Mutating an antibody Fv against the copper chaperone CopZ

The binder covered a surface of Sulfobacillus CopZ made up of two helices, a short loop and the start of a strand. Alanines fill much of the helical face, with charged and polar side chains around them. Nothing was tested at the bench: the structures and all effects on binding were predicted by a model.

Target sequence: MLTYDLKITGMHCVDCAHKVEAALQAVPGVTAAHVHYLKRRAQVTVENPTIVVDHLRQAVQAAGYDATPG

Starting design: VH: EVQLVESGGGLVQPGGSLRLSCAASGFTITSAHMHWVRQAPGKGLEWVAKIIPNSGRTYYADSVKGRFTISADTSKNTAYLQMNSLRAEDTAVYYCSRYIFLPSGLAMDYWGQGTLVTVSS VL: DIQMTQSPSSLSASVGDRVTITCRASQDISNWLAWYQQKPGKAPKLLIYSASTLQSGVPSRFSGSRSGTDFTLTISSLQPEDFATYYCQQDDLSSSLTFGQGTKVEIK

Predicted starting complex, target first:
């Protein structure tokens, strides 16, 4: 198990955080994802290290936002 | 191999209840969104409900809010649709689908074969 | 709520024809649109997602495109196995999903 901590940009409401969380929770191999709206952070747990930050960033981008390693 | 198998459909009187099951194999439902989509005879696809098993969040179409409940049992890798206060317009084939992030986006990449629900006097 | 207006509702075409099906979104949905094929008595099958990305195993005669809120599915050379009903689908990740009304493709 490996956990990434990501900075999320572009969120301007709690509903935005729910969209980012939903996108991360649809990525194969993600076992947990939690988005903290006020901190602008996401904690994402993956089952193995072949799931790289760029895949997680792509899912956040698909939801209309952006992510960087924090 | 990914498979989704719906069960629990049948004939029920108006006002009755029915519980549908969607047994998943070849993936863990906590890595997806699980959806129910229905299709009335001769009609188009209508989304009914979704659950995000990882968080437990649920969402419903306006036409079923207050009557239907979607749930998941992650230990059985199975999603459910509890349907109460059934009406004739709920008559349809009910499909289960998984909704996942694929390279470049999200989609319903696998669907079950459906289970028929008939609501009739 | 986002409305998806799909057109035409049906069409007839010959094998080898170029077929075009259109979905219009009621508001900007970026590239978050998928296309599904459904044959009678079968579950829908994913063809295209993210407006233009071809799903694995789908023949290259299928393509998708976007212009603003207008989305197009094209079959470059219609084959006998392409008789089906086609649906577009949009998702709002924290709310509901919407399907187009469907387009039935019939062969002459």
């Amino acid at each position: 198990m490996l956990t990434y901590d990501l900075k999320i940009t572009g969120m301007h409401c709690v509903d935005c955080a729910h969209k980012v969380e939903a996108a991360l929770q649809a990525v194969p191999g993600v076992t947990a994802a939690h988005v903290h709206y006020l901190k602008r952070r996401a904690q994402v747990t993956v089952e193995n290290p072949t799931i790289v930050v760029d895949h997680l960033r792509q899912a956040v981008q698909a939801a209309g936002y952006d992510a960087t390693p924090g | 191999e990914v498979q989704l198998v719906e069960s629990g459909g049948g004939l029920v009187q108006p006002g009755g209840s029915l519980r549908l099951s969607c047994a998943a194999s070849g993936f863990t439902i906590t890595s997806a969104h699980m959806h129910w989509v229905r299709q009335a005879p001769g009609k188009g696809l209508e989304w009914v409900a979704k659950i995000i098993p990882n968080s437990g969040r649920t969402y419903y179409a306006d036409s079923v809010k207050g009557r239907f409940t979607i749930s998941a049992d992650t230990s059985k890798n199975t999603a459910y649709l509890q349907m109460n206060s059934l009406r004739a317009e709920d008559t349809a084939v009910y499909y289960c689908s998984r909704y996942i992030f694929l390279p470049s986006g999200l989609a319903m990449d696998y669907w079950g074969q459906g289970t028929l629900v008939t609501v009739s006097s | 709520d986002i409305q998806m207006t799909q057109s035409p509702s049906s069409l007839s075409a010959s094998v080898g024809d170029r077929v075009t099906i259109t979905c219009r979104a009621s508001q900007d949905i970026s590239n978050w649109l998928a296309w599904y094929q459904q044959k009678p008595g079968k579950a829908p099958k994913l063809l295209i997602y993210s407006a233009s990305t071809l799903q694995s195993g789908v023949p290259s005669r299928f393509s998708g495109s976007r212009s603003g809120t207008d989305f197009t599915l094209t079959i470059s050379s219609l084959q006998p196995e392409d008789f089906a009903t086609y649906y577009c689908q949009q998702d709002d990740l924290s709310s509901s999903l919407t399907f187009g009304q469907g387009t039935k493709v019939e062969i002459k």

Binder residues carry H: for the heavy chain or L: for the light chain, numbered sequentially along each, and target residues have no prefix. The first helix presented His18 to Ala26, the loop Val27 to Val30, the strand Thr31 to Ala33, and the second helix His55 to Ala63. Each round mutated the working design, meaning the best design up to that point.

Round 1 set H:R57Y + L:D92N against the working design, and predicted binding was weaker. H:Arg57 in CDR-H2 had formed a salt bridge with Glu21 while hydrogen bonding to and packing against His18, and L:Asp92 in CDR-L3 had paired with Lys19. The variant could not be placed reliably. Both mutations removed a complementary charge, a plausible cost, but their shares could not be separated.

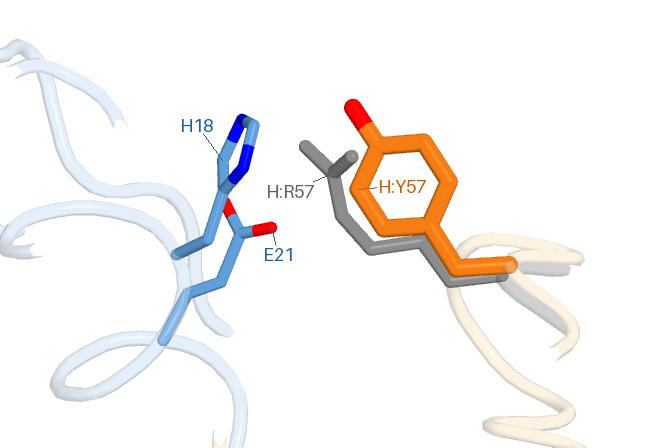
H:R57Y beside His18 and Glu21, overlaid on the earlier pose, with the old side chain gray, the new one orange and target residues blue. Only one of the repeated predictions is pictured each time, with dashes for its possible hydrogen bonds; the description keeps to bonds found in a majority of the models.

Once H:I100M was made in round 2, the modelled interaction was undermined. H:Ile100 in CDR-H3 had only grazed Ala26 and Pro28, and methionine gave no dependable pose. Such light contacts hardly explain the loss, although the branched isoleucine may have helped shape its loop.

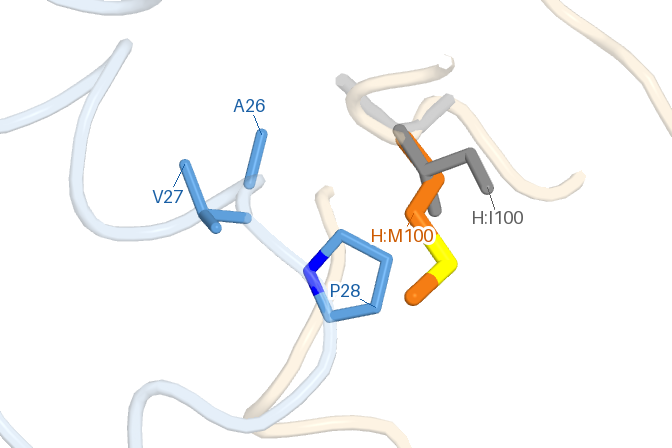
H:I100M with Ala26, Val27 and Pro28, overlaid on the earlier pose.

Engineered into the working design in round 3, H:I52T loosened predicted binding. H:Ile52 in CDR-H2 had rested against Ala22 and Gln25, and the variant's position was uncertain. Threonine is smaller and more polar, so it probably covered this part of the helix less well.

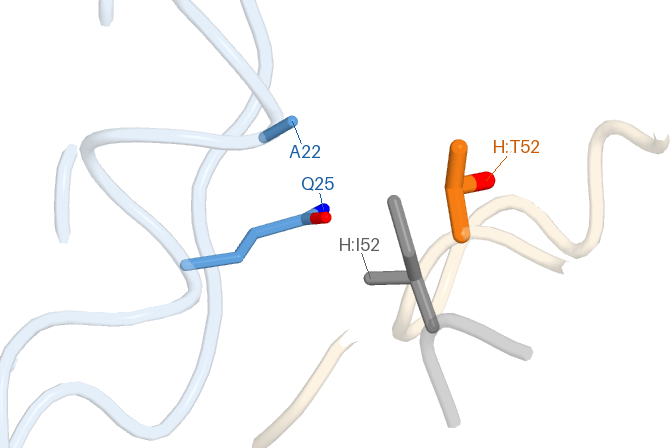
H:I52T next to Ala22 and Gln25.

In round 4, the binder bearing L:D92F was predicted to underperform the working design. Phenylalanine could not replace the salt bridge from L:Asp92 to Lys19, and no trustworthy pose emerged. Together with round 1, this suggested that an acid was useful here, though the bulky ring may have added its own penalty.

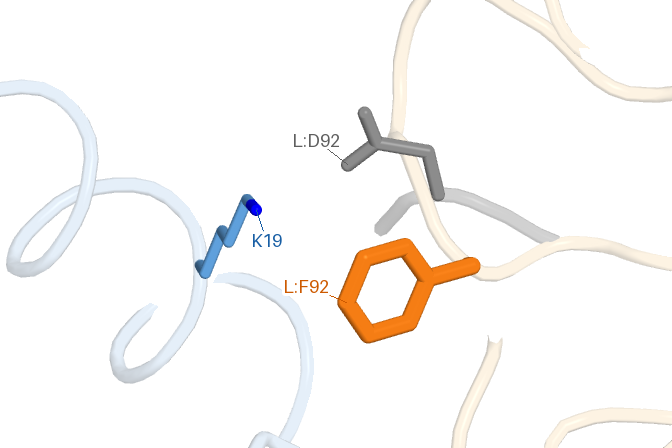
L:D92F with Lys19, overlaid on the earlier pose.

Round 5 introduced H:N54T, and binding was expected to weaken. H:Asn54 in CDR-H2 had packed against Gln25 and hydrogen bonded to both that residue and the backbone of Thr31. The variant had no reliable placement. Threonine's hydroxyl sits closer to the main chain than asparagine's amide and may have been unable to link helix and strand.

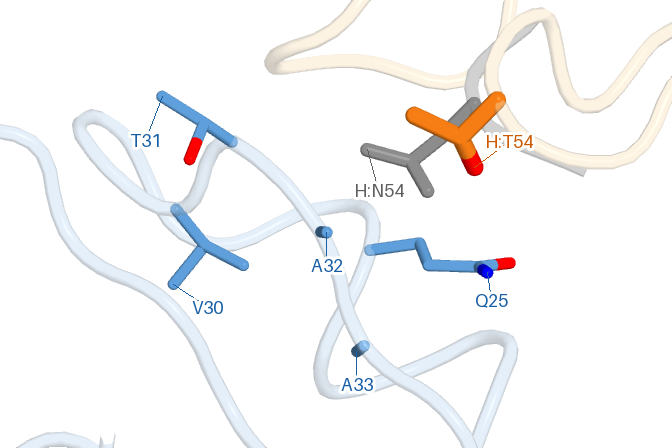
H:N54T with Gln25 and Val30 to Ala33, overlaid on the earlier pose.

Round 6 compared H:I52H with the working design, and the prediction was again weaker. The packing of H:Ile52 on Ala22 and Gln25 gave way to an unresolved pose. With both a small polar residue and a polar ring faring worse, this spot appeared to prefer an aliphatic side chain.

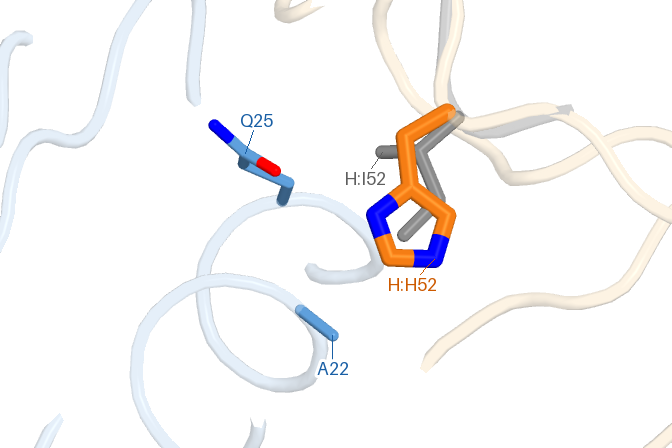
H:I52H with Ala22 and Gln25, overlaid on the earlier pose.

With H:I52V + H:R57P in round 7, the computed interaction was undermined, and the variant could not be positioned with confidence. Valine shortened the side chain facing Ala22 and Gln25. Proline removed the groups that had bonded to His18 and Glu21 and may also have distorted CDR-H2. The pair left open whether valine alone would be tolerated.

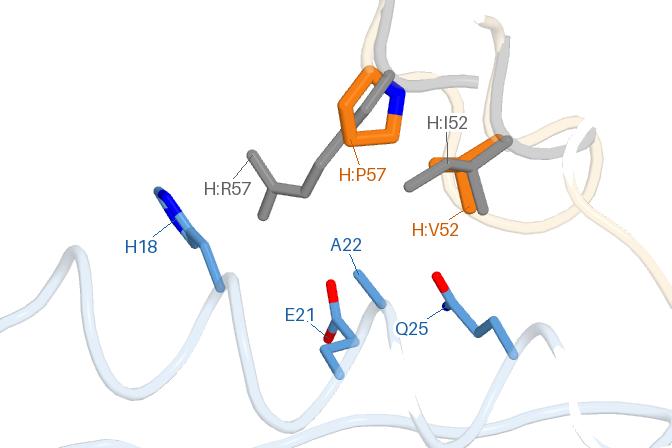
H:I52V + H:R57P with His18, Glu21, Ala22 and Gln25, overlaid on the earlier pose.

Built into the working design in round 8, L:L93S + L:S94R loosened modelled binding. In CDR-L3, L:Leu93 had packed against Lys19 and Ala63, and L:Ser94 against His18 and Lys19. No firm pose was found for the variant. Losing leucine's nonpolar surface could have been responsible, as could placing a positive charge near Lys19.

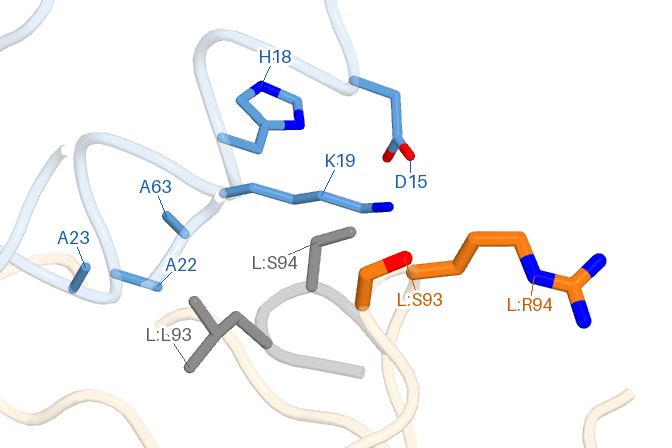
L:L93S + L:S94R with Asp15, His18, Lys19, Ala22, Ala23 and Ala63, overlaid on the earlier pose.

The binder carrying H:N54R in round 9 underperformed the working design in the prediction. Its placement was unclear, so nothing could be seen to replace the hydrogen bonds to Gln25 and Thr31. Arginine has ample hydrogen bond donors, but was probably too long for the space asparagine had occupied.

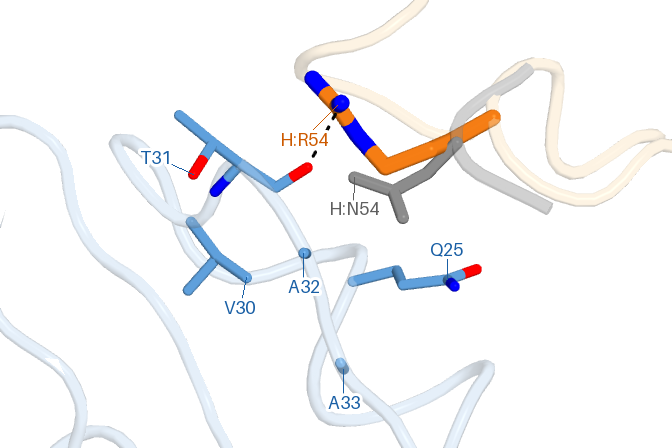
H:N54R beside Gln25 and Val30 to Ala33.

When H:T30V was introduced in round 10, binding was expected to improve. H:Thr30 in CDR-H1 had brushed Gln25 and Val30, and valine did the same while also lightly touching Thr31. Exchanging a hydroxyl for a methyl group may have suited this edge of the site, but the contacts changed too little to account for the gain. H:T30V joined the working design.

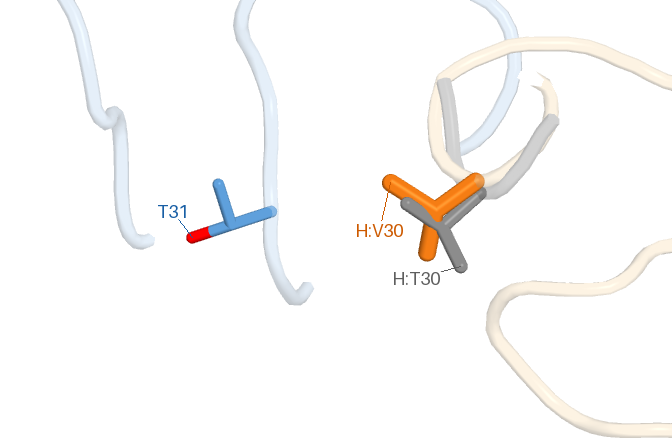
H:T30V next to Thr31.

Round 11 measured H:I100Y against the updated working design in the model, and predicted binding was far weaker. Isoleucine's glancing contacts with Ala26 and Pro28 were replaced by no credible pose. Since methionine had also lost ground, the position probably needed a compact, branched side chain, with a large ring especially hard to accommodate.

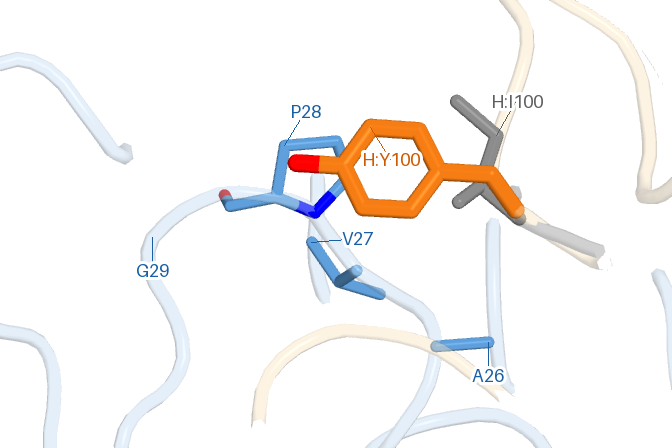
H:I100Y with Ala26 to Gly29, overlaid on the earlier pose.

Once H:S104P + L:S94T were made in round 12, the predicted interaction was greatly strengthened. H:Ser104 in CDR-H3 had made no stable contact, whereas proline just reached Ala62. L:Ser94 was by then only skimming Asp15, His18 and Lys19, and threonine packed against His18 and Lys19. Its neighbor L:Leu93 also gained contact with Ala23. Proline may have stiffened CDR-H3, and threonine's extra methyl may have seated CDR-L3 more closely, but neither was tested alone. Both were carried forward.

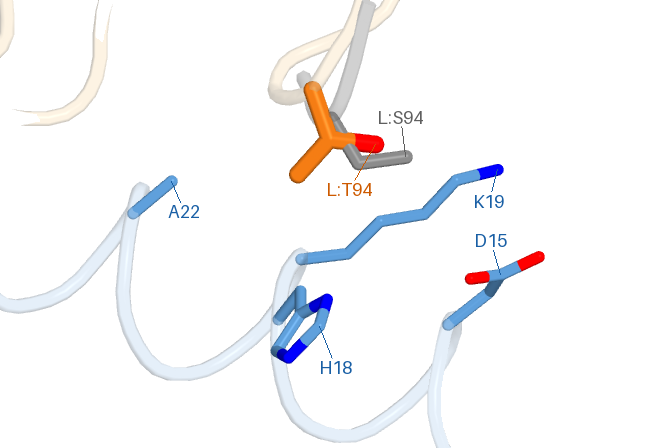
L:S94T with Asp15, His18, Lys19 and Ala22.

Engineered into the working design in round 13, H:N54D left predicted binding about the same. Aspartate kept the packing and hydrogen bond with Gln25, added packing on Ala32, and bonded to the backbone of Ala33 in place of Thr31. It is close to asparagine in size and shape, which likely let it bridge helix and strand where threonine and arginine had fared worse. The working design kept H:Asn54.

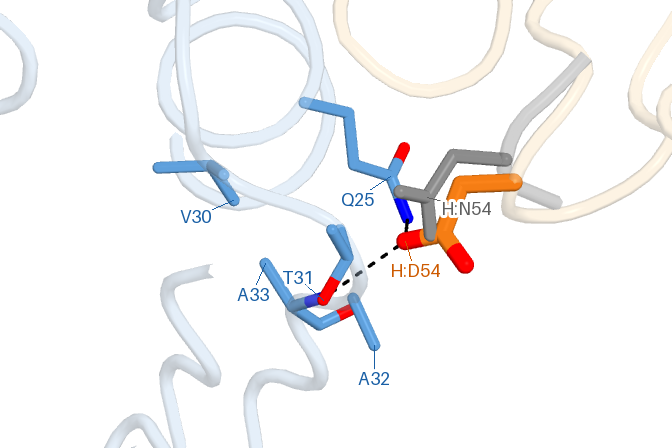
H:N54D beside Gln25 and Val30 to Ala33.

In round 14, the binder bearing H:L106F was predicted to outperform the working design. H:Leu106 in CDR-H3 had made only faint contact with Ala23, Ala26 and Ala62. Phenylalanine packed against these and Ala59, spanning both helices. Small alanine side chains leave a shallow nonpolar surface, which the flat ring probably covered more fully. Elsewhere, H:Ile100 settled onto Pro28 and L:Leu93 onto Ala22, while H:Phe101 lost its packing on Ala62 and L:Trp32 lost its hydrogen bond to that residue's backbone. H:L106F was retained.

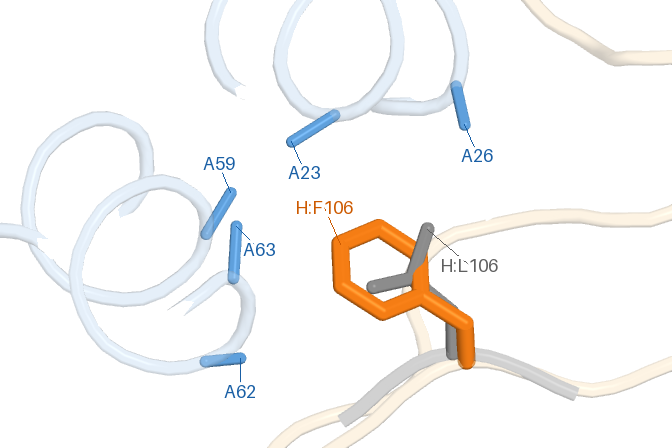
H:L106F with Ala23, Ala26, Ala59, Ala62 and Ala63.

Round 15 introduced H:P104L + H:F106W, and binding was expected to weaken sharply. Proline had lain lightly against Ala62 and phenylalanine across the alanine patch, but the variant had no convincing pose. Tryptophan may have overfilled the space, or leucine may have freed a loop that proline had restrained. The paired change could not distinguish these explanations.

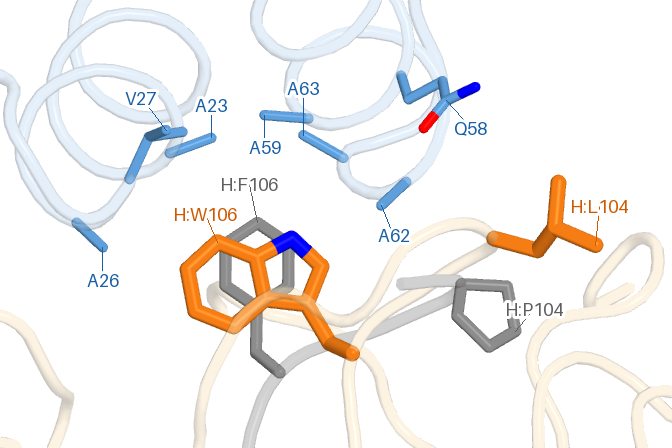
H:P104L + H:F106W with Ala23, Ala26, Val27, Gln58, Ala59, Ala62 and Ala63.

Round 16 set H:H33L against the working design, and computed binding was weaker. H:His33 in CDR-H1 had packed against Ala22 and Ala26 and hydrogen bonded to the backbone of Ala22. Leucine kept only the Ala26 contact. New packing of H:Phe101 on Ala62 and L:Leu93 on Lys19 did not make up the difference. Even among alanines, a side chain able to bond to the backbone seemed worth more here than a purely nonpolar one.

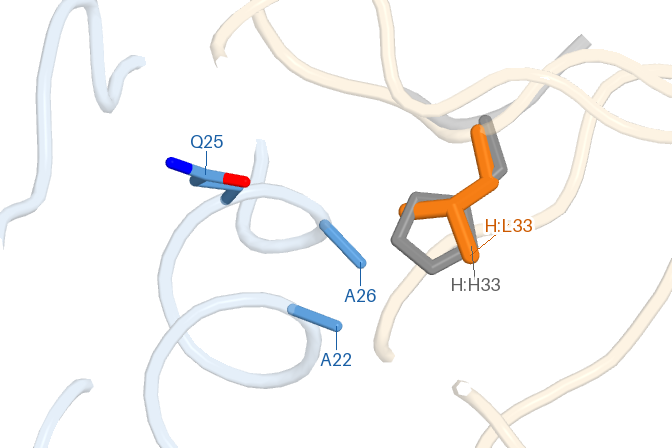
H:H33L with Ala22, Gln25 and Ala26.

Once H:N54F + L:L93G were made in round 17, the modelled interaction was severely undermined. Phenylalanine packed against Gln25, Thr31 and Ala32 but lacked asparagine's hydrogen bonds. Glycine gave up leucine's packing on Ala22, Ala23 and Ala63 and made no lasting contact. L:Trp32 regained its hydrogen bond to the Ala62 backbone, without offsetting the loss. Either mutation could have been costly, and their effects were not isolated.

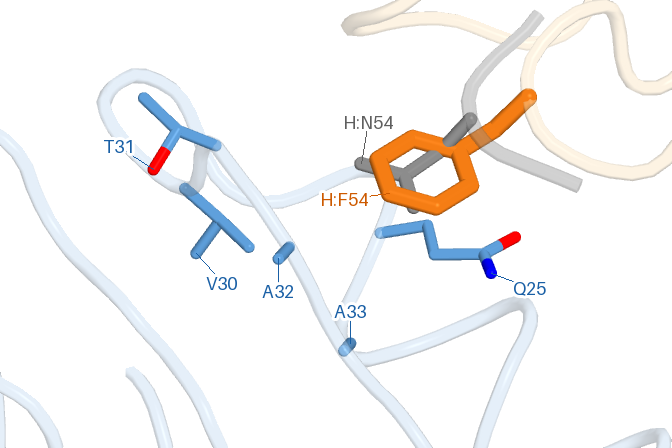
H:N54F beside Gln25 and Val30 to Ala33.

The best design overall was the one from round 14, carrying H:T30V + H:S104P + H:L106F + L:S94T. It was predicted to bind far better than the start, and its interface was modelled with confidence.

Final design: VH: EVQLVESGGGLVQPGGSLRLSCAASGFTIVSAHMHWVRQAPGKGLEWVAKIIPNSGRTYYADSVKGRFTISADTSKNTAYLQMNSLRAEDTAVYYCSRYIFLPPGFAMDYWGQGTLVTVSS VL: DIQMTQSPSSLSASVGDRVTITCRASQDISNWLAWYQQKPGKAPKLLIYSASTLQSGVPSRFSGSRSGTDFTLTISSLQPEDFATYYCQQDDLTSSLTFGQGTKVEIK

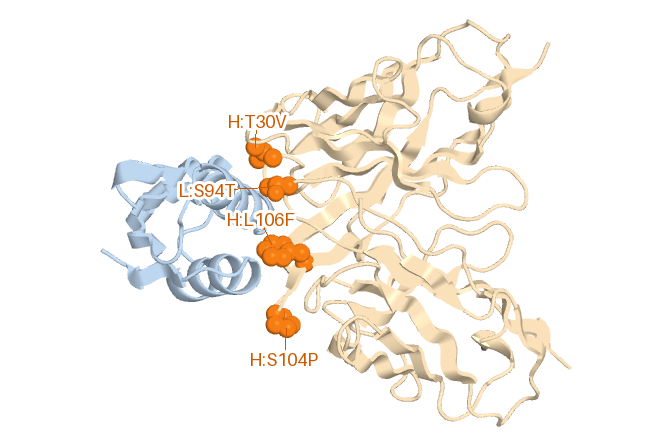
The whole final complex, with the target pale blue, the binder pale orange and side chains that differ from the start shown as orange spheres.

For this target, the predictions favor close nonpolar coverage of the alanine-rich helices. H:Phe106 lay across Ala23, Ala26, Ala59 and Ala62, L:Leu93 covered Ala22, Ala23 and Ala63, and H:Ile52 met Ala22 and Gln25. Isoleucine was also preferred at H:100, against Pro28. Valine was favored at H:30, and H:Pro104 and L:Thr94 were favored as a pair. H:Phe101, against Val27, Gln58 and Ala59, and L:Trp32, against Ala63, added aromatic packing, though neither was mutated.

The predictions also favor well-placed hydrogen bonding groups: histidine at H:33 for the Ala22 backbone, and asparagine or aspartate at H:54 between Gln25 and the strand. H:Ser31, H:Ala32 and H:Phe101 supplied further bonds to the backbones of Val30, Gln25 and Ala26, respectively. H:Arg57, bonded to His18, and L:Asp92 are best kept, with the caveats that H:Arg57 was only changed alongside other residues and that neither starting salt bridge appeared in the final model. The predictions argue against polar residues at H:52, longer or bulkier ones at H:100, threonine or arginine at H:54, and leucine at H:33. Shrinking L:Leu93 and enlarging H:Phe106 to tryptophan also looked unfavorable, although that evidence came only from paired mutations.